# Design review: an antibody Fv against ribosomal protein bS18

The starting design is an antibody Fv modelled against small ribosomal subunit protein bS18 from Petrotoga mobilis, with both chains meeting a surface of helices and loops.

Target: MAYVKKERKRIKKCKLCRDNVEYIDYKDVRKLKEFMNDKGKILPKRINGNCAKHQRMVRTAIQRARKMMLVPYVNE

Starting design: VH: QITLKESGPTLVKPTQTLTLTCTFSGFSLDTDYIGLSWIRQPPGKALEWLASILPIDLKKYNPSLKSRLTVTKDTSKNQVVLTMTNMDPVDTATYYCARLSKLRFDYWGQGTLVTVSS VL: DIQMTQSPSSLSTSVGDRVTITCRASQDEFIRVAWYQQKPGKAPKLLIYDDTKLESGVASRFSGSGSGTDFTFTISSLQPEDVATYFCQQFFYGLSTFGQGTKLEIK

In silico complex, binder last:
């Protein structure tokens, strides 16, 4: 998705990039919940507002959390 | 065939430490999506979850009891051990181990009654 | 810490009646509910999991419904063998809690 930074004009749509997120803790279920719908399915990148890199990190963290039974299993 | 069986003392004195062993067969705790849990039930009362071993040896404990509980596994023996310190008569209950799969307890042991009295 | 409030605590009804038992979670989290039947002297038996899914080998007269914080367990037509205590159970972040149970009897 297209987007921007601080002011001017390179708008960054990925909030995780703006927050300089370098990893996503699969044990932090409340944070992972932000990237899933009410049935535990991973929201699409455009809905999450993530760049491709951060969306992969989100998916990896959620899949790990599913394996550890910290969030519901969803067959995707 | 999946089985679980609890073993350990049936009578414990107040302040002593309870050690219970769950011996299981028919599944592995080295597999993703499978865990093993301890649940107890005082006579005539509700079920109370105590602890779980989750995949990759991730351990979770009932927050109200966690200072008294330790759970460990020995995969070479297909056993999980629960240790509960400082036993009190209110801890008298039937203790179950159960297989955890898909966020529910699908297979249970028969349970063992542990009585805590002087 | 999520608590499950189960109601009623006891219920006496007739063979063939529709039975409804409810559980309410104290918080709206990623809750998945399971329902268990327990007969005296026996370990609990799983009937329903993932809110609505019938465990393999369980009679079709048992069902579950609900979402969010409100969950319902139903026996469509009570049979004599259904006399038992029923428990709901939830999972959140690797932690689990049970409802206090509903003792079901036949008049």
């Amino acid at each position: 998705m297209a987007y921007v930074k601080k002011e001017r004009k390179r708008i960054k749509k990925c909030k995780l990039c703006r927050d300089n997120v370098e990893y996503i803790d699969y044990k932090d279920v409340r944070k992972l919940k932000e990237f899933m719908n009410d049935k535990g399915k991973i929201l699409p990148k455009r809905i999450n507002g993530n760049c491709a890199k951060h969306q992969r990190m989100v998916r990896t963290a959620i899949q790990r959390a599913r394996k550890m039974m910290l969030v519901p299993y969803v067959n995707e | 065939q999946i089985t679980l069986k609890e073993s350990g003392p049936t009578l414990v004195k107040p302040t002593q430490t309870l050690t219970l062993t769950c011996t299981f067969s028919g599944f592995s705790l080295d597999t993703d999506y499978i865990g093993l849990s301890w649940i107890r039930q005082p006579p005539g009362k509700a079920l109370e979850w105590l602890a779980s071993i989750l995949p990759i040896d991730l351990k979770k404990y009932n927050p109200s009891l966690k200072s008294r509980l330790t759970v460990t596994k020995d995969t070479s023996k297909n056993q999980v051990v629960l240790t509960m310190t400082n036993m009190d008569p209110v801890d008298t209950a039937t203790y179950y181990c159960a297989r955890l799969s898909k966020l529910r307890f699908d297979y249970w042991g028969q349970g063992t009654l542990v009585t805590v009295s002087s | 810490d999520i608590q499950m409030t189960q109601s009623p605590s006891s219920l006496s009804t007739s063979v063939g009646d529709r039975v409804t038992i409810t559980c309410r979670a104290s918080q709206d989290e990623f809750i998945r509910v399971a329902w268990y039947q327990q007969k005296p002297g026996k370990a609990p038996k799983l009937l329903i999991y993932d809110d609505t899914k019938l465990e393999s080998g369980v009679a079709s007269r048992f069902s579950g419904s609900g979402s969010g914080t409100d969950f319902t367990f139903t026996i469509s037509s009570l049979q004599p063998e259904d006399v038992a205590t029923y428990f709901c159970q939830q999972f959140f972040y690797g932690l689990s809690t049970f409802g206090q149970g509903t003792k079901l009897e036949i008049k």

Binder residues carry H: (heavy) or L: (light), target residues have no prefix, and numbering is sequential along each chain. On the heavy side, H:Y33 makes a backbone hydrogen bond with K67, while H:P55, H:I56, H:L58, H:L100 and H:L103 cover the hydrophobic M68, M69, L70 and P72. On the light side, L:E29 pairs with K33, L:F30 and L:R32 lie against P72, and L:Y93 reaches V29 and L70. All structures and binding outcomes here are computed, not measured.

Each variant is compared with the reference, the best design so far, and its mutation carries forward only where stated.

1. L:Y93N replaces a CDR-L3 tyrosine that rests on V29 and L70 and hydrogen-bonds to the K27 backbone. The variant is predicted to bind less tightly than the reference. It cannot be placed reliably on the target, so its contacts are unknown; the starting interface may depend on the tyrosine for support.

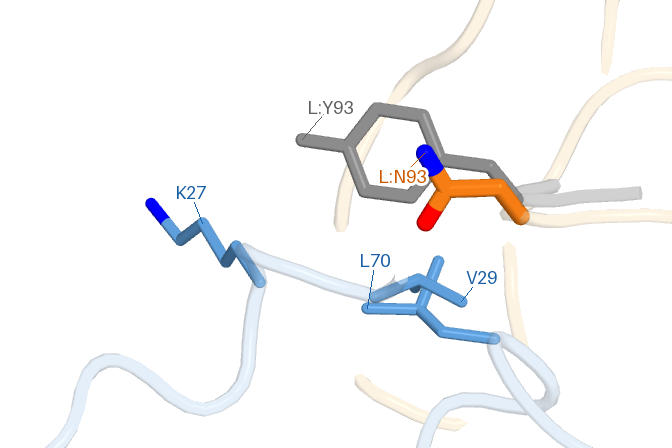
L:Y93N overlaid on the reference pose near K27, V29 and L70, with the old side chain gray, the new one orange and target residues blue. Each close-up shows one of several predicted models, with close polar atoms joined by dashes; the discussion ignores those that don't recur across predictions.

2. H:G35M adds a long side chain at a CDR-H1 glycine that only grazes M69. Introducing it lowers predicted affinity. No dependable pose emerges, possibly because there is too little room for methionine.

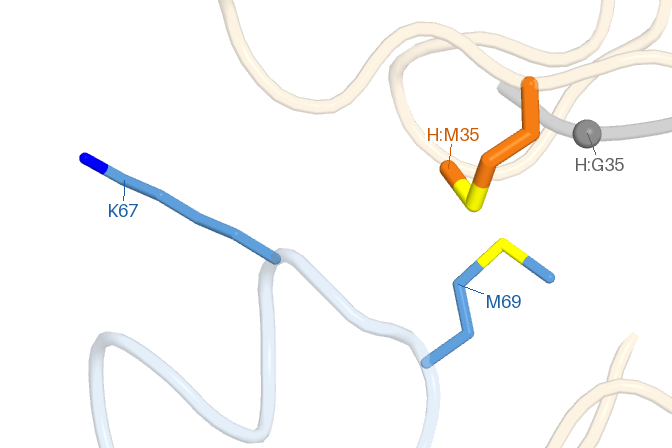
H:G35M with K67 and M69.

3. L:D28E lengthens a CDR-L1 acid that has no stable target contact. The computed verdict is essentially no change. The glutamate brushes D38, while L:R32 loses its packing against K39 and L:Y93 its bond to K27. The position is probably too peripheral for a conservative mutation to matter.

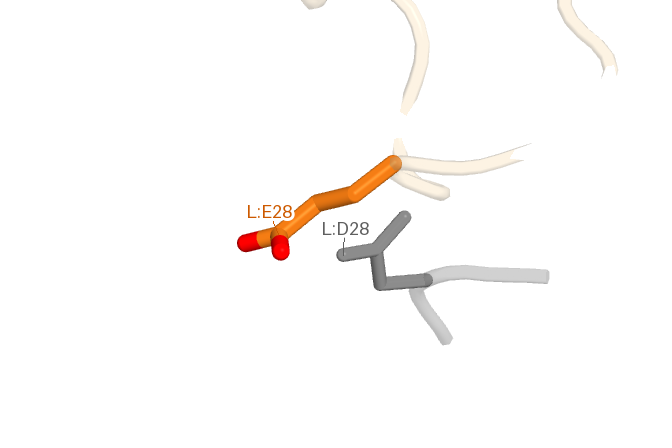
L:D28E, with no target residue close enough to draw.

4. L:R32Y replaces a CDR-L1 arginine that hydrogen-bonds to the K39 backbone and lies against K39 and P72. The prediction is a regression from the reference. The pose is uncertain, but tyrosine plausibly cannot reproduce arginine's flexible reach and hydrogen bonding.

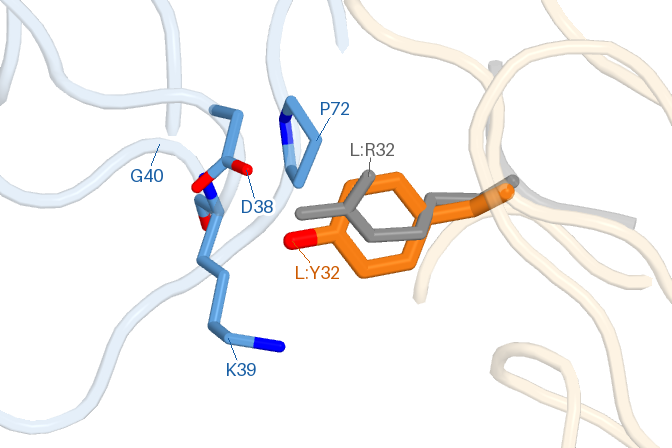
L:R32Y overlaid on the reference pose near D38, K39, G40 and P72.

5. L:R32G removes that same side chain from between K39 and P72. The variant is expected to lose affinity. Again there is no reliable pose. Since both a ring and a gap do worse, arginine's chemistry seems to matter more than its bulk.

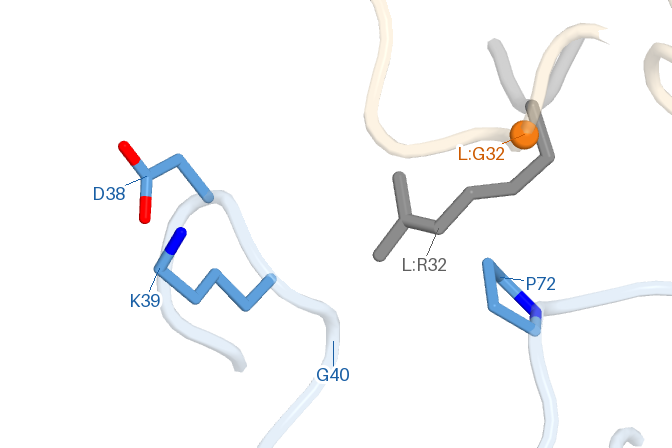
L:R32G overlaid on the reference pose near D38, K39, G40 and P72.

6. H:I56D puts an acid in place of a CDR-H2 isoleucine that sits against M68. The modelled complex is tighter, and this variant becomes the reference. Aspartate keeps the M68 contact and adds a salt bridge to R64. The gain likely comes from matching a positive charge at the edge of the hydrophobic patch.

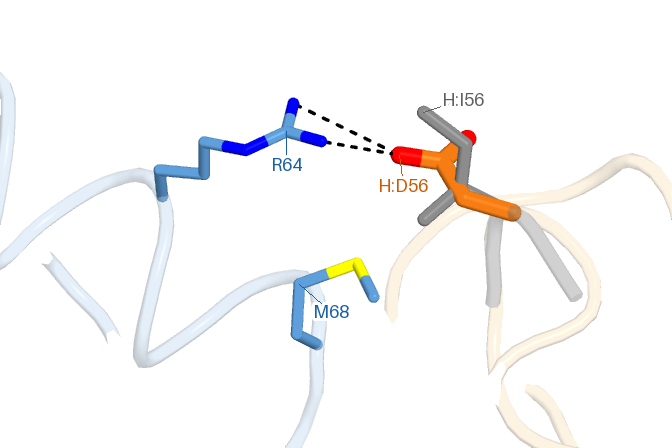
H:I56D with R64 and M68.

7. L:F30L trims a CDR-L1 phenylalanine that contacts K33, M36, N37, D38, G40 and P72. The mutation raises predicted affinity and is carried forward. Leucine retains K33, M36, D38 and P72. Elsewhere, L:R32 gains a bond to the Y73 backbone and contact with N75, and L:D51 bonds to N75. H:D32 loses contact with K67, and H:Y33 loses its R66 contact and K67 backbone bond. The smaller side chain may let the light chain settle closer to the target's C-terminal loop.

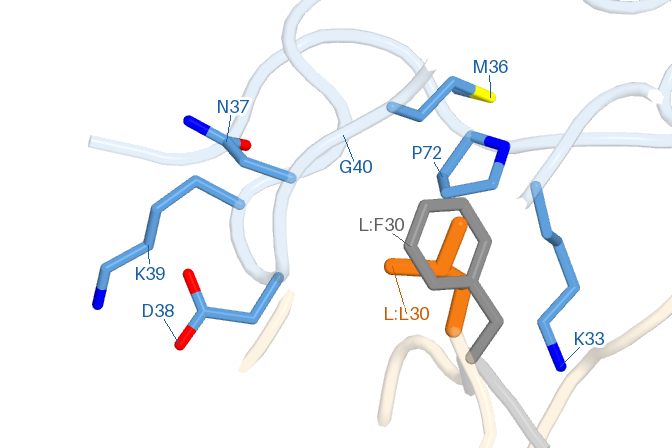
L:F30L with K33, M36 through G40, and P72.

8. L:L30A cuts back the new leucine, which touches K33, M36, D38 and P72. The computed verdict is a large impairment. Alanine only skims D38 and P72, and L:F92 loses contact with V29. This site apparently needs enough hydrophobic bulk to fill it.

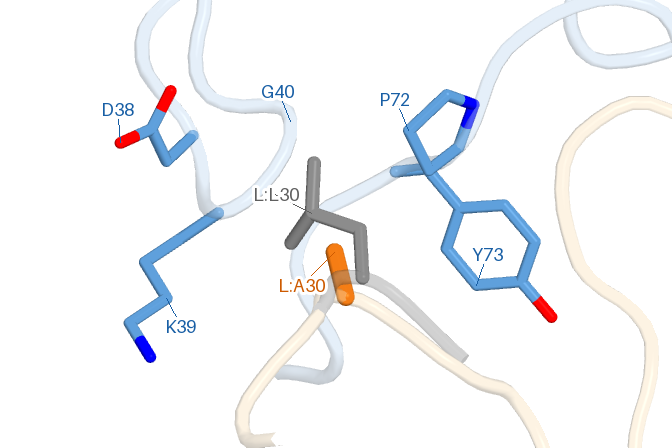
L:L30A near D38, K39, G40, P72 and Y73, with the reference binder overlaid on the variant's pose.

9. L:R32F replaces the arginine, which now bonds to the K39 and Y73 backbones and touches P72 and N75. The prediction is a severe regression. Phenylalanine keeps only P72, L:D51 loses its N75 bond, and L:F92 leaves V29 and K33, although H:D32 and H:Y33 recover their earlier contacts. The likely cause is that the ring cannot donate hydrogen bonds to the target backbone.

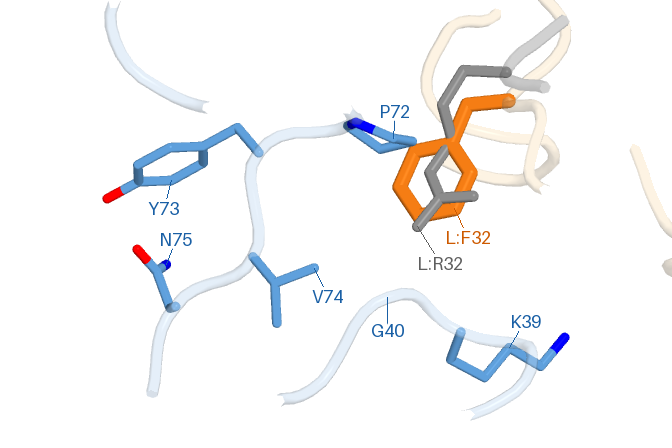
L:R32F with K39, G40 and P72 through N75.

10. L:G94V adds a branched side chain at a CDR-L3 glycine in faint contact with M69 and L70. The variant is expected to lose affinity. Valine rests against L70, but L:F92 loses K33. Valine allows fewer backbone conformations than glycine, which may distort the loop.

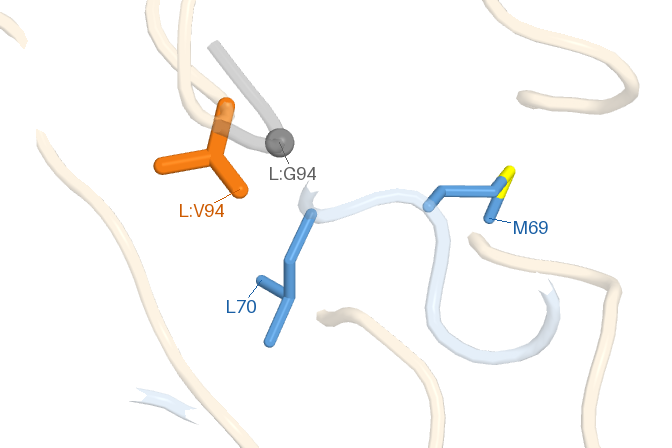
L:G94V with M69 and L70.

11. H:S101F enlarges a CDR-H3 serine that just reaches M69. The variant is predicted to bind more tightly and becomes the reference. Phenylalanine also only grazes M69, so its own target contacts do not explain the gain. H:D32 regains K67 and H:Y33 regains its R66 contact and K67 backbone bond, while H:P55 loses M69, suggesting an indirect effect on how the heavy chain sits.

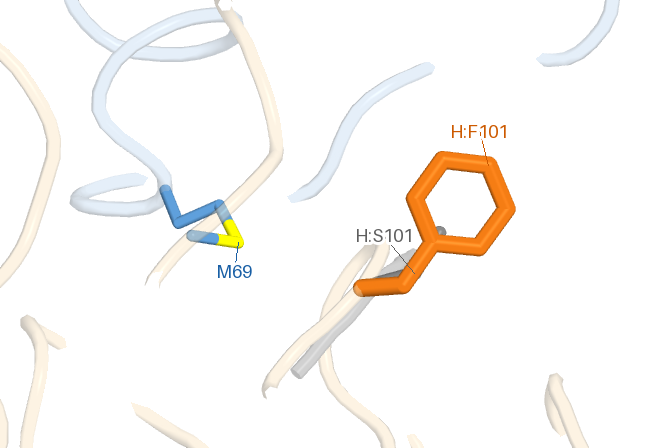
H:S101F with M69.

12. L:F91L shrinks a CDR-L3 phenylalanine in marginal contact with M69. Introducing it leaves predicted affinity about the same. Leucine meets M69 just as lightly, and L:L30 loses M36. The ring seems to add little to binding.

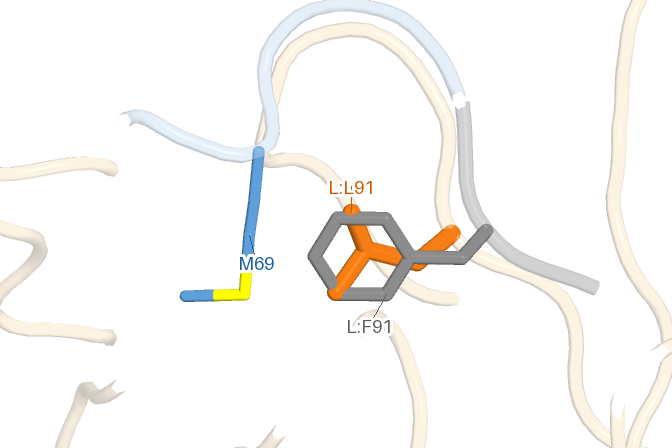
L:F91L with M69.

13. L:E29D shortens the CDR-L1 acid that forms a salt bridge with K33. The computed verdict is no appreciable change. Aspartate keeps the bridge, suggesting that charge matters more than length here. L:Y93 loses its K27 bond and L70 contact without evident cost.

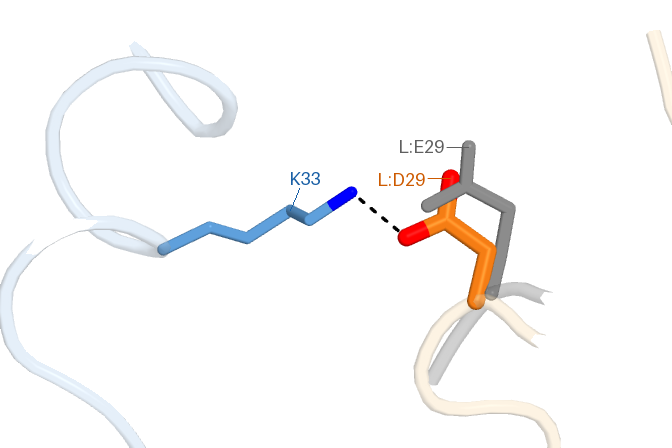
L:E29D with K33.

14. L:Y93N is now applied to the current reference, where the tyrosine still bonds to the K27 backbone and touches V29 and L70. The modelled complex is tighter, and the mutation is carried forward. Asparagine keeps V29 and forms a backbone-to-backbone hydrogen bond with L70. L:G94 forms one with M69, and H:D32 gains a salt bridge to R64. The same mutation was unfavorable in variant 1. Perhaps the intervening mutations hold the pose well enough for CDR-L3 to trade a bulky ring for backbone pairing.

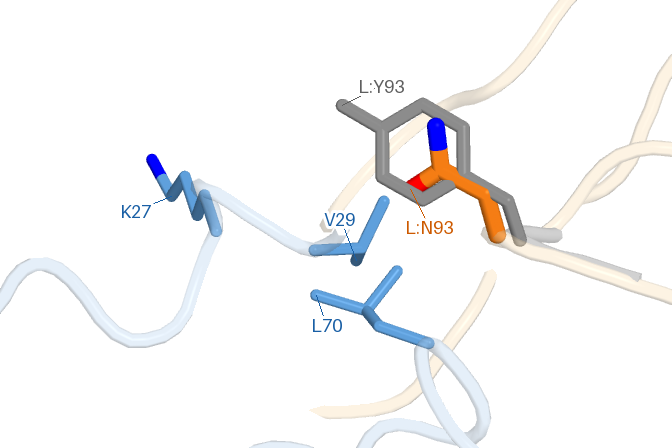
L:Y93N with K27, V29 and L70.

15. H:Y33F removes the hydroxyl from a CDR-H1 tyrosine that lies along R66 and K67 and bonds to K67 backbone to backbone. The prediction is roughly level with the reference. Phenylalanine preserves these contacts and adds Y73, while L:R32 loses its Y73 bond and N75 contact, and L:D50 its backbone bond to N75. The ring and main chain appear to do the work at this position.

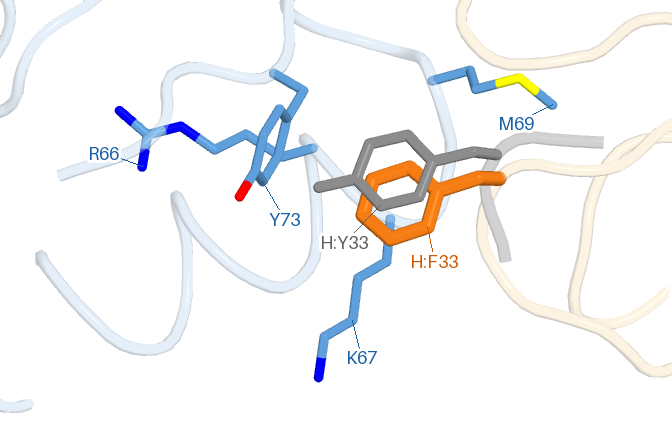
H:Y33F with R66, K67, M69 and Y73.

16. H:D32N neutralizes a CDR-H1 aspartate that pairs with R64 and touches K67. The variant is expected to keep about the same affinity. The K67 contact survives, but the salt bridge goes, as does the bond between L:G94 and M69. This charge may be dispensable because H:D56 also pairs with R64.

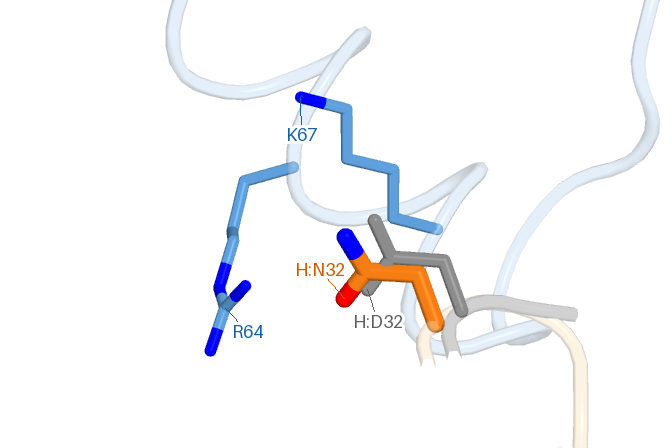
H:D32N with R64 and K67.

17. L:F91L is applied again, with the phenylalanine now packed against M69. The variant is predicted to bind about as tightly as the reference. Leucine makes only glancing contact with M69, and H:D32 loses its bridge to R64. Neither interaction appears decisive.

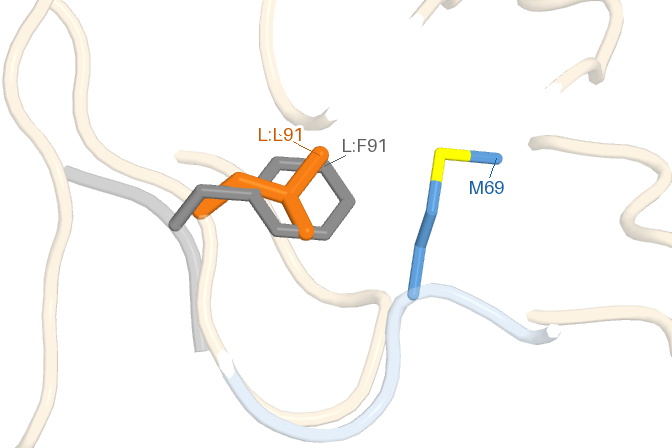
L:F91L with M69.

The best design overall is variant 14, which carries H:I56D, H:S101F, L:F30L and L:Y93N. It is predicted to bind far better than the starting design, and its interface is modelled with confidence.

Final design: VH: QITLKESGPTLVKPTQTLTLTCTFSGFSLDTDYIGLSWIRQPPGKALEWLASILPDDLKKYNPSLKSRLTVTKDTSKNQVVLTMTNMDPVDTATYYCARLFKLRFDYWGQGTLVTVSS VL: DIQMTQSPSSLSTSVGDRVTITCRASQDELIRVAWYQQKPGKAPKLLIYDDTKLESGVASRFSGSGSGTDFTFTISSLQPEDVATYFCQQFFNGLSTFGQGTKLEIK

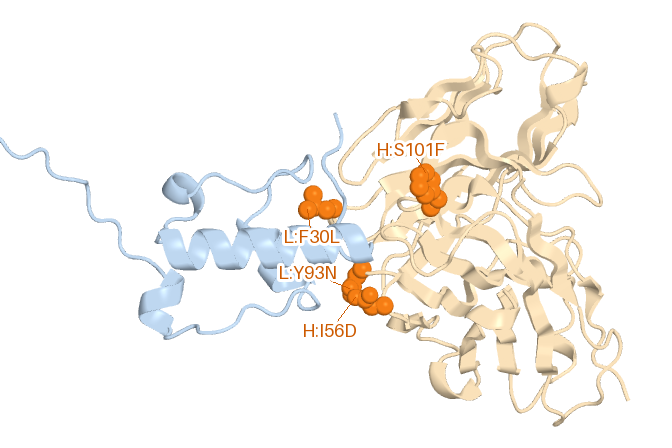
The final complex, with the target pale blue, the binder pale orange and side chains that differ from the start as orange spheres.

The predictions favor a binder that covers M68, M69, L70 and P72 with hydrophobic side chains, as H:L58, H:L100 and H:L103 do, and places acids against the surrounding positive charges: H:D56 at R64, and either acid at L:29 for K33. In CDR-L1 they favor leucine at L:30, over phenylalanine and especially alanine, and arginine at L:32 to bond with the K39 and Y73 backbones. Phenylalanine is preferred to serine at H:101, apparently for indirect reasons.

Backbone pairing with K67, M69 and L70 completes the modelled interface, through an aromatic residue at H:33, glycine at L:94 and asparagine at L:93, the last favored only with the other retained mutations present. L:28, L:91 and H:32 tolerate the conservative mutations tried. The predictions argue against replacing L:R32, cutting L:30 down to alanine, or adding bulk at H:G35 or L:G94.